# Binder design against a LuxR family transcriptional regulator from *Alicyclobacillus ferrooxydans*

Target sequence: MKYQEQKTQAGVYHIKNKRNQLSFVDSTRNINTIQRQRFMLEHHTHPNKSLQADWDKFGADAFAFEVLEILEKEPDEYYDLKGSLKKLKEKWVQQLQPVGHTGY

Starting binder, a minibinder of 84 residues and the first reference: NRVVLTPENLRRVRAAARLVVKLEYLLFPGPPPTPEEFERDVDEQERAIRGYAEDAASPEQAERYLRDLGAALRRIYEEWLRRQ

The predicted pose of the binder on its target:
Amino acid sequence: MKYQEQKTQAGVYHIKNKRNQLSFVDSTRNINTIQRQRFMLEHHTHPNKSLQADWDKFGADAFAFEVLEILEKEPDEYYDLKGSLKKLKEKWVQQLQPVGHTGY
Amino acid sequence: NRVVLTPENLRRVRAAARLVVKLEYLLFPGPPPTPEEFERDVDEQERAIRGYAEDAASPEQAERYLRDLGAALRRIYEEWLRRQ
């Protein structure tokens, strides 16, 4: 019998401002937290003040929410999830930074 | 130049922060938080909401922001309750 749970997927996502190409890039243990990001932005409570300011200025239709990469989880019980997510986020920030578009 | 919040408005900040975090977990299912994770999320939300209120144009606008936020969050929570 296969161990089957409704496990959350960890990964890296971004919230991209289509008007100026800036992105808020973040990692998460649970990709469903993207929905919580939208909830905070809609209610003007997001911890990233520059992102919230641009959301308020340009409106929600200016933003795209995209999963950049789902973290491939190793079956080792000593797997360093936090470190792996940090490295994955750094990879994506570096890929986006040369075009000057990671500014959140 | 930051607005100084009254004790009542500081209570509104904390209440709103707790309700935002609660609603995030209720509306967007996933693994439930540990008590420590929940309180960490609340502290972060409290700092954000307090910052918005303190950056308002006036004490009256800060209070308006906090009252409107609280009303919106309570309405959402009451709607969620009715769906259960």

Every structure and every outcome below is a prediction model's reading of the interface, not a laboratory measurement.

## Y65L and L69Y

Both mutations fell on helix 3 of the binder. In the reference, the side chain of Y65 hydrogen-bonded to the backbone of the target's H44, and L69 rested against the target's T45. The two changes moved the aromatic ring from position 65 to position 69. Predicted binding was far weaker, and the reference stayed as it was. The model no longer placed the binder with confidence, so no new contacts can be read. A likely factor is that leucine at 65 cannot form the hydrogen bond that tyrosine made, but the pair does not show which mutation did the damage.

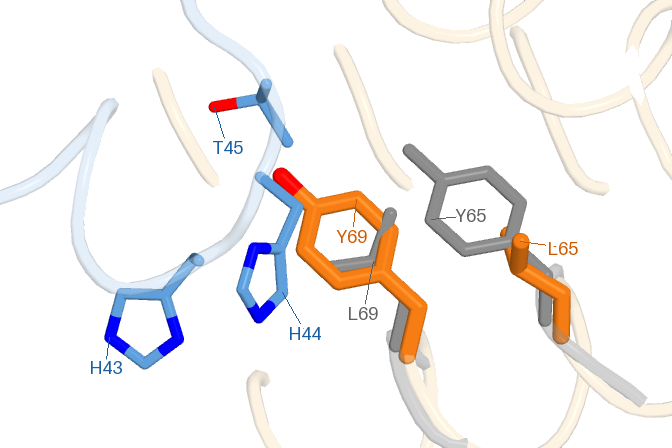
Close-up of Y65L and L69Y, laid onto the earlier design's pose, with the old side chains in gray, the new ones in orange and the target's H43, H44 and T45 in blue. The close-ups each come from a single predicted structure, whose polar contacts are dashed; the description keeps to bonds found in a majority of the models.

## P29V and I76Y

P29 sat in the loop after helix 1 and made only light contact with the target's N32. I76, near the end of helix 3, lightly touched the target's F39 and H43. The first mutation replaced a rigid proline with valine, and the second put a large aromatic ring in place of isoleucine. Together they were expected to hurt binding badly, and neither was kept. The confident pose was lost. Tyrosine may have been too bulky for position 76, though the loss of proline could equally have contributed.

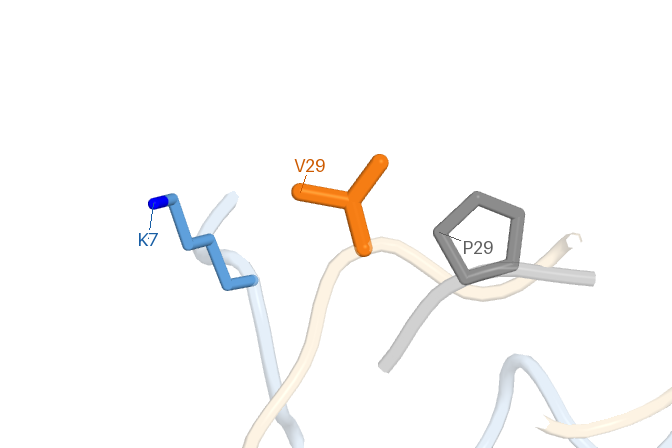
Close-up of P29V, with the target's K7 drawn.

## I76V

Here position 76 was changed alone, from isoleucine to the slightly smaller valine. The old residue had grazed the target's F39 and H43. The modelled interaction got weaker, and I76 stayed in the reference. The binder shifted on the target: V76 now met H43 and T45, while I49 and Y52 gained contact with P47. In exchange, L23 lost F39, Y25 lost R36 and E44 lost P47, and the binder's R47 came close to the target's K82, which carries the same charge. The smaller side chain probably filled the space near F39 less well.

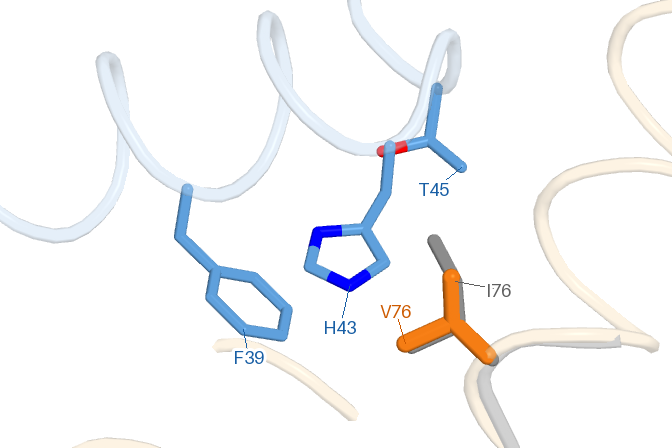
Close-up of I76V, the old binder laid onto the new pose, with the target's F39, H43 and T45 drawn.

## Q45L

Q45, on helix 2, lay against the target's M40 and hydrogen-bonded through its side chain to T45, both to that residue's backbone and to its side chain. The mutation to leucine kept a similar size but removed the polar amide. Predicted binding was much weaker, and the mutation was dropped. With no reliable pose, the contacts of L45 are unknown. The likely reason is that leucine's side chain cannot form hydrogen bonds, leaving T45 without its partner.

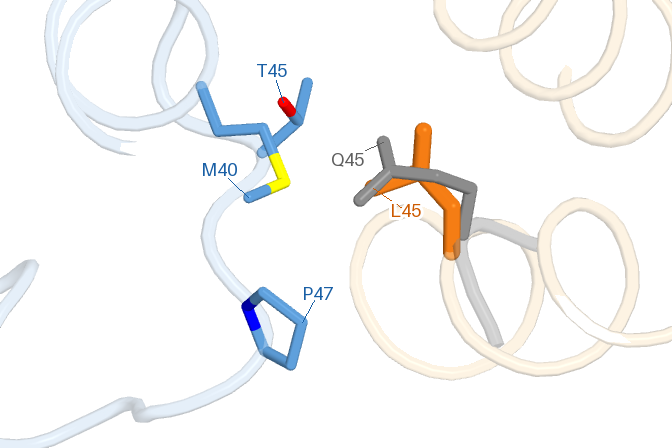
Close-up of Q45L, laid onto the earlier design's pose, with the target's M40, T45 and P47 drawn.

## E24I and F28Q

E24 lay on helix 1 against the target's R36, F39 and M40. F28, in the loop that follows, covered Q35, R36 and F39, and its backbone hydrogen-bonded to R36. The mutations made position 24 greasy and position 28 polar. This design was expected to bind less well than the reference, which remained in place. The binder adopted a different pose, in which I24 still met R36 and F39 but Q28 made only slight contact with Q35. Losing the aromatic ring at 28 probably cost contact with F39, although the share due to E24I cannot be separated.

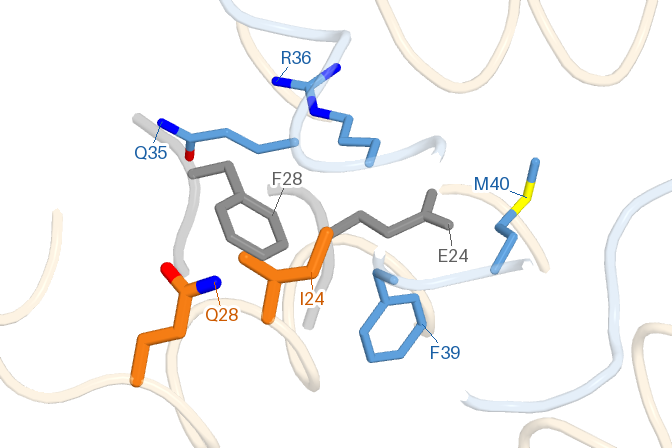
Close-up of E24I and F28Q, with the target's Q35, R36, F39 and M40 drawn.

## V4P and E44R

V4, in the loop before helix 1, had no steady contact with the target. E44, on helix 2, rested against the target's P47. The mutations put a proline at 4 and reversed the charge at 44. Predicted binding was far stronger, and the design carrying both mutations became the reference. P4 still touched nothing steadily, R44 kept its place against P47, and A48 now reached P47 as well. These small changes do not explain so large a gain, nor do they show which mutation produced it.

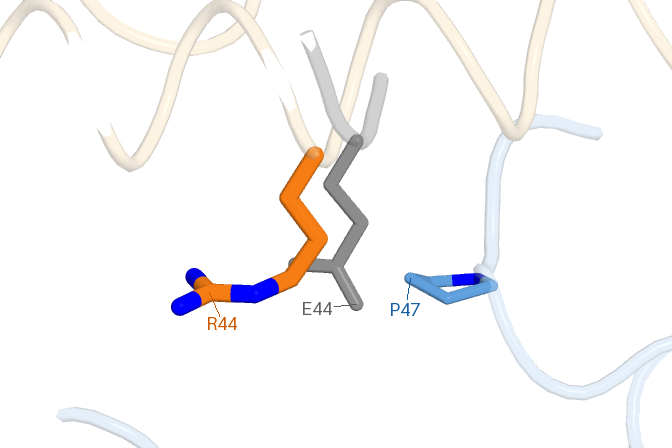
Close-up of E44R, with the target's P47 drawn.

## A48R and A72Y

Both mutations replaced a small alanine with a much larger residue. A48, on helix 2, lay against the target's P47, and A72, on helix 3, touched H43 lightly. The pair was expected to hurt binding severely, so both alanines stayed. The model lost its confident placement of the binder. Crowding is the plainest explanation, since both new side chains are far bulkier than alanine, but either one could have been responsible.

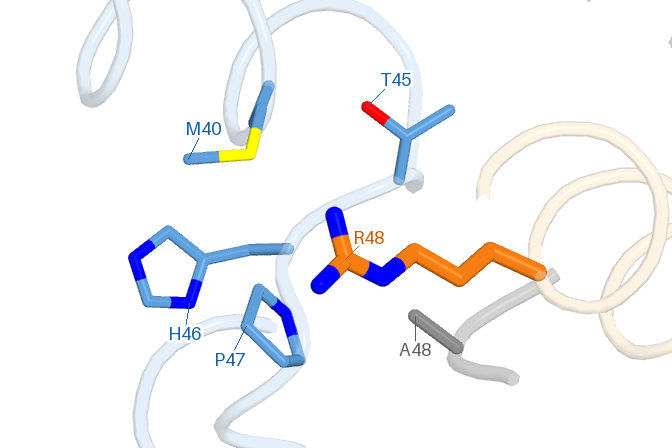
Close-up of A48R, with the target's M40, T45, H46 and P47 drawn.

## A72L and I76M

On helix 3, A72 had slight contact with the target's H43, and I76 now lay against F39. The mutations gave position 72 a larger greasy side chain and position 76 a longer, more flexible one. The modelled interaction became much weaker, and the reference did not change. L72 did gain fuller contact with H43, and M76 held on to F39, but L27 and L73 both lost F39. The added bulk may have pushed neighboring leucines away from that ring.

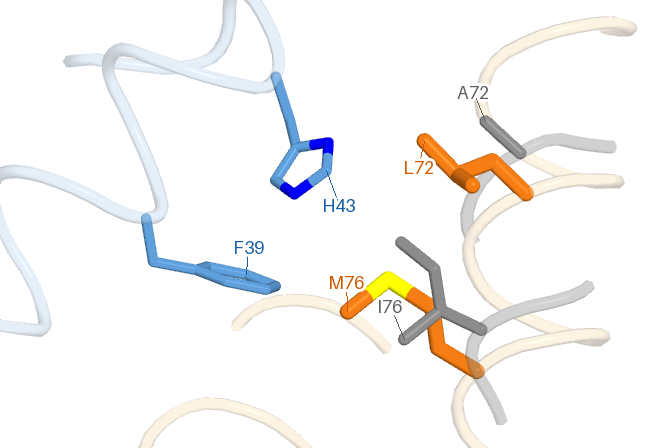
Close-up of A72L and I76M, with the target's F39 and H43 drawn.

## Y65M and L69Q

Y65 hydrogen-bonded through its side chain to the backbone of the target's H44, and L69 sat against T45. The mutations made position 65 greasy and position 69 polar. Predicted binding was weaker, and both old residues were retained. M65 had no steady contact. Q69 formed a hydrogen bond to the backbone of H43, and V20 gained T45, while P31 lost T8. The new bond evidently did not make up for the losses, perhaps because methionine cannot replace the hydrogen bond of Y65's hydroxyl.

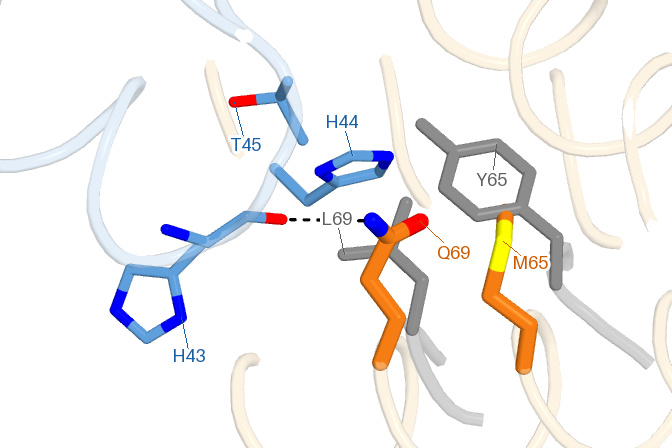
Close-up of Y65M and L69Q, with the target's H43, H44 and T45 drawn.

## L23F and I49D

L23, on helix 1, lay against the target's F39, and I49, on helix 2, against T45. One mutation introduced a larger aromatic ring, the other a negative charge. The design was expected to bind far less well, and neither mutation was carried forward. No dependable pose remained. An acid in place of greasy I49 is a plausible cause, but the effect of L23F cannot be told apart from it.

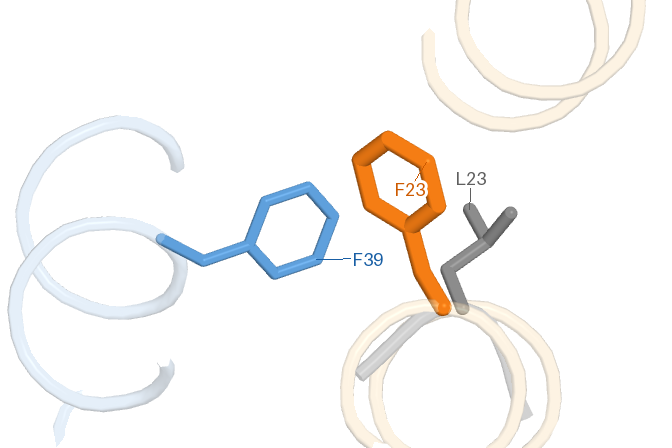
Close-up of L23F, laid onto the earlier design's pose, with the target's F39 drawn.

## I49L

This mutation tested position 49 alone. Isoleucine, which rested against the target's T45, gave way to leucine, a residue of the same size and similar greasiness but branched at a different point. Predicted binding again fell sharply, and I49 stayed. The confident pose disappeared, so the contacts of L49 are unknown. The result suggests that the shape of the side chain matters here, not just its greasiness.

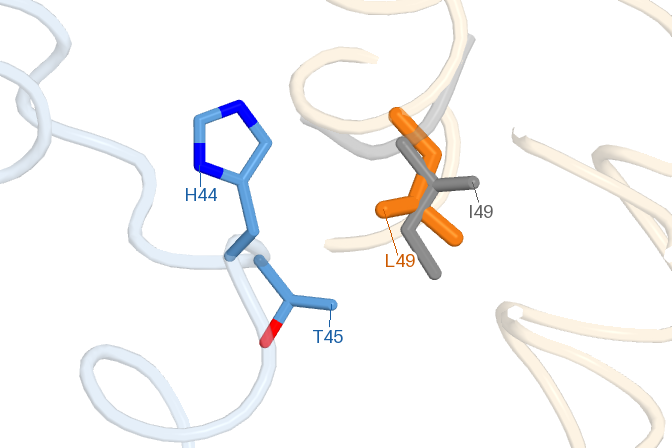
Close-up of I49L, with the target's H44 and T45 drawn.

## E24G

E24 contacted the target's R36, F39 and M40 with its side chain, while its backbone hydrogen-bonded to R36. Mutation to glycine removed the side chain altogether. Predicted binding was stronger, and E24G joined V4P and E44R in the reference. The backbone hydrogen bond to R36 survived, and P31 gained contact with N30. The bond that glycine could still make may be the part of this position that counts, but the contacts do not fully account for the gain.

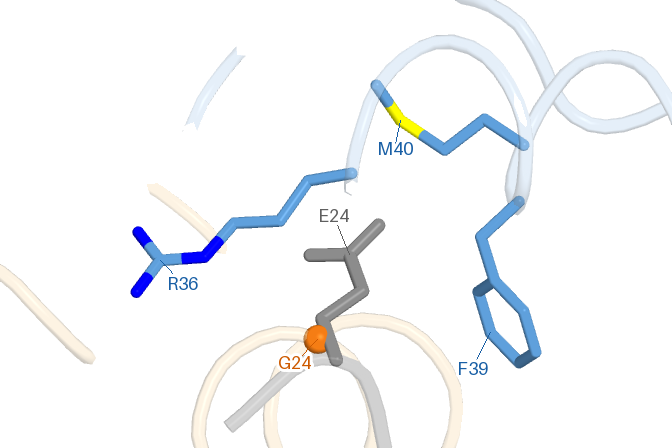
Close-up of E24G, with the target's R36, F39 and M40 drawn.

## G30M

G30, in the loop after helix 1, made light contact with the target's Y3, N30 and R36. Methionine gave this position a long, greasy side chain. Predicted binding was about the same, and the glycine was kept. M30 lay against N30, T33 and R36, but F28 lost its backbone hydrogen bond to R36 and P31 lost N30. The new contacts probably did no more than offset those losses.

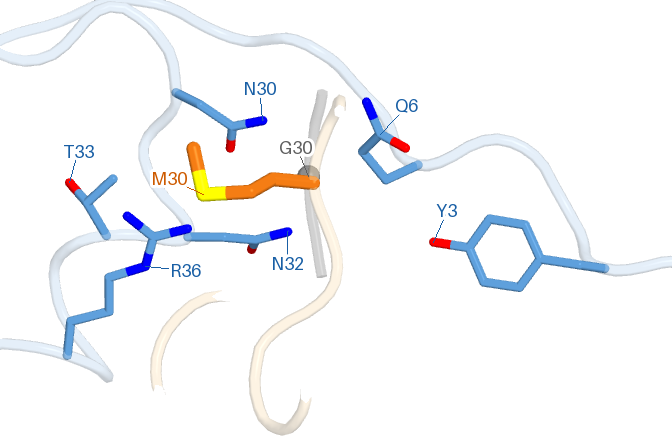
Close-up of G30M, with the target's Y3, Q6, N30, N32, T33 and R36 drawn.

## G30P and L69M

The loop glycine, still only lightly in touch with Y3, N30 and R36, was changed to proline, and L69, against T45, to methionine. The modelled interaction was essentially unchanged, and the reference stood. P30 met Q6 and hydrogen-bonded through its backbone to N30. M69 kept T45, V20 gained T45 and L73 gained H43. Methionine is greasy like leucine, which may be why position 69 held its contact; why the extra contacts brought no gain is unclear.

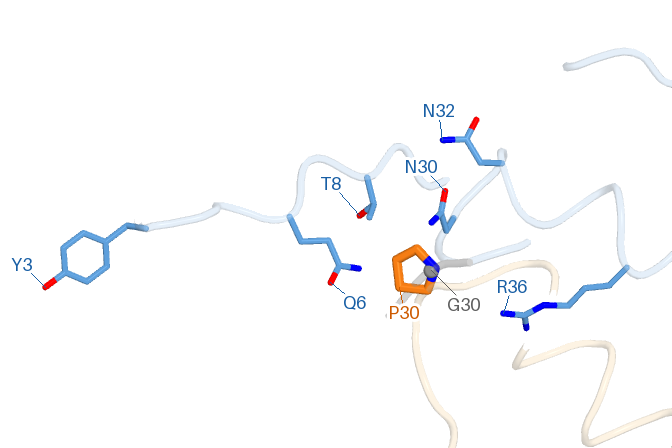
Close-up of G30P, with the target's Y3, Q6, T8, N30, N32 and R36 drawn.

## L23A

L23, which lay against the target's F39, was cut back to alanine. Predicted binding was level with the reference, and L23 was retained. A23 still touched F39. Other greasy residues near that ring, such as L27, may make the full leucine side chain less important.

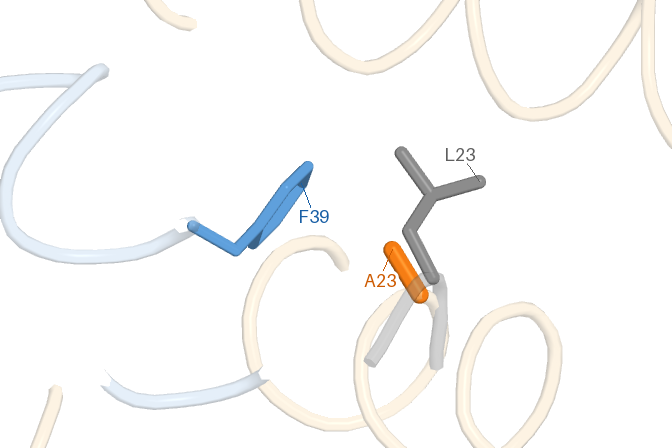
Close-up of L23A, with the target's F39 drawn.

## L23M and R44K

L23 again contacted F39, and R44 lay against P47. Methionine replaced the first and lysine the second. The predicted outcome was much the same as for the reference, and neither mutation was adopted. M23 kept F39 and K44 kept P47. Both changes preserved the character of the side chain, greasy at 23 and positively charged at 44, which probably explains the small effect.

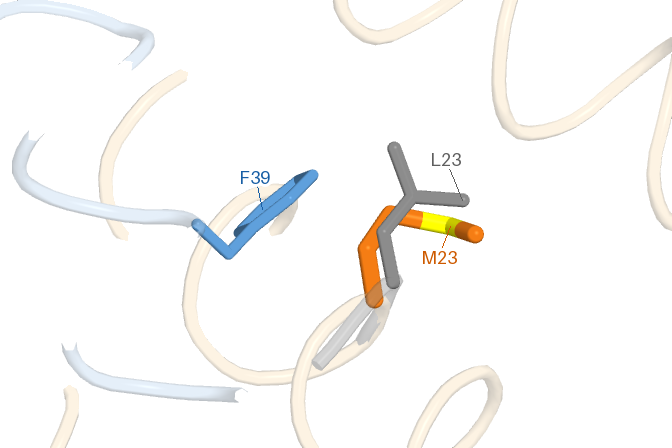
Close-up of L23M, with the target's F39 drawn.

## The final design

The best design was therefore the starting binder with V4P, E44R and E24G. Its predicted binding was far stronger than the start's, and its modelled interface was confident.

Final binder: NRVPLTPENLRRVRAAARLVVKLGYLLFPGPPPTPEEFERDVDRQERAIRGYAEDAASPEQAERYLRDLGAALRRIYEEWLRRQ

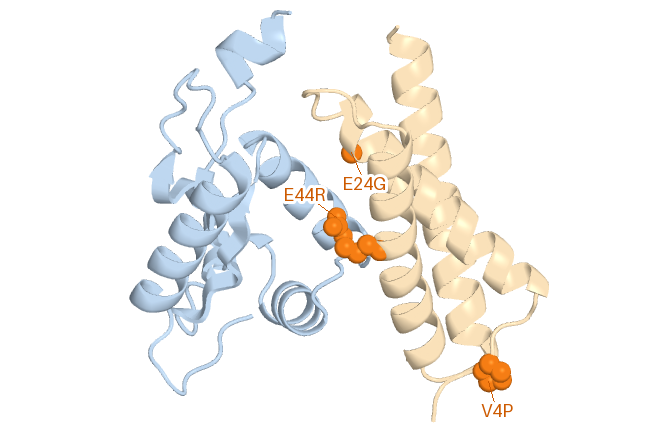
The whole final complex, with the target in pale blue, the binder in pale orange and the side chains that differ from the start as orange spheres.

## What this target wants from a binder

The predictions favor a greasy patch around the target's F39, supplied by L23, L27, F28, L73 and I76. Position 23 tolerated alanine, and also methionine alongside R44K. Position 76 was stricter: valine alone weakened predicted binding, and the designs with tyrosine or methionine there also fared worse, each with a second mutation. F28 is best kept aromatic, though its only replacement was tested together with E24I.

Around T45, the predictions favor a polar side chain at 45 that can hydrogen-bond, and isoleucine at 49, where even leucine was expected to hurt. Position 69 appears to suit a greasy residue, since methionine was tolerated beside G30P. Y65 probably earns its place by hydrogen-bonding to the backbone of H44, but it was never changed alone.

Next to P47, a positive charge at 44 is favored, with the caution that E44R arrived together with V4P. Small residues at 48 and 72 look safest, because every larger replacement, always tested in a pair, came with much weaker predicted binding. At position 24, glycine did better than glutamate while keeping the backbone hydrogen bond to R36. The loop at position 30 was permissive but offered no gain. D55, which formed a salt bridge with the target's K49, was never varied, and keeping it is the cautious choice.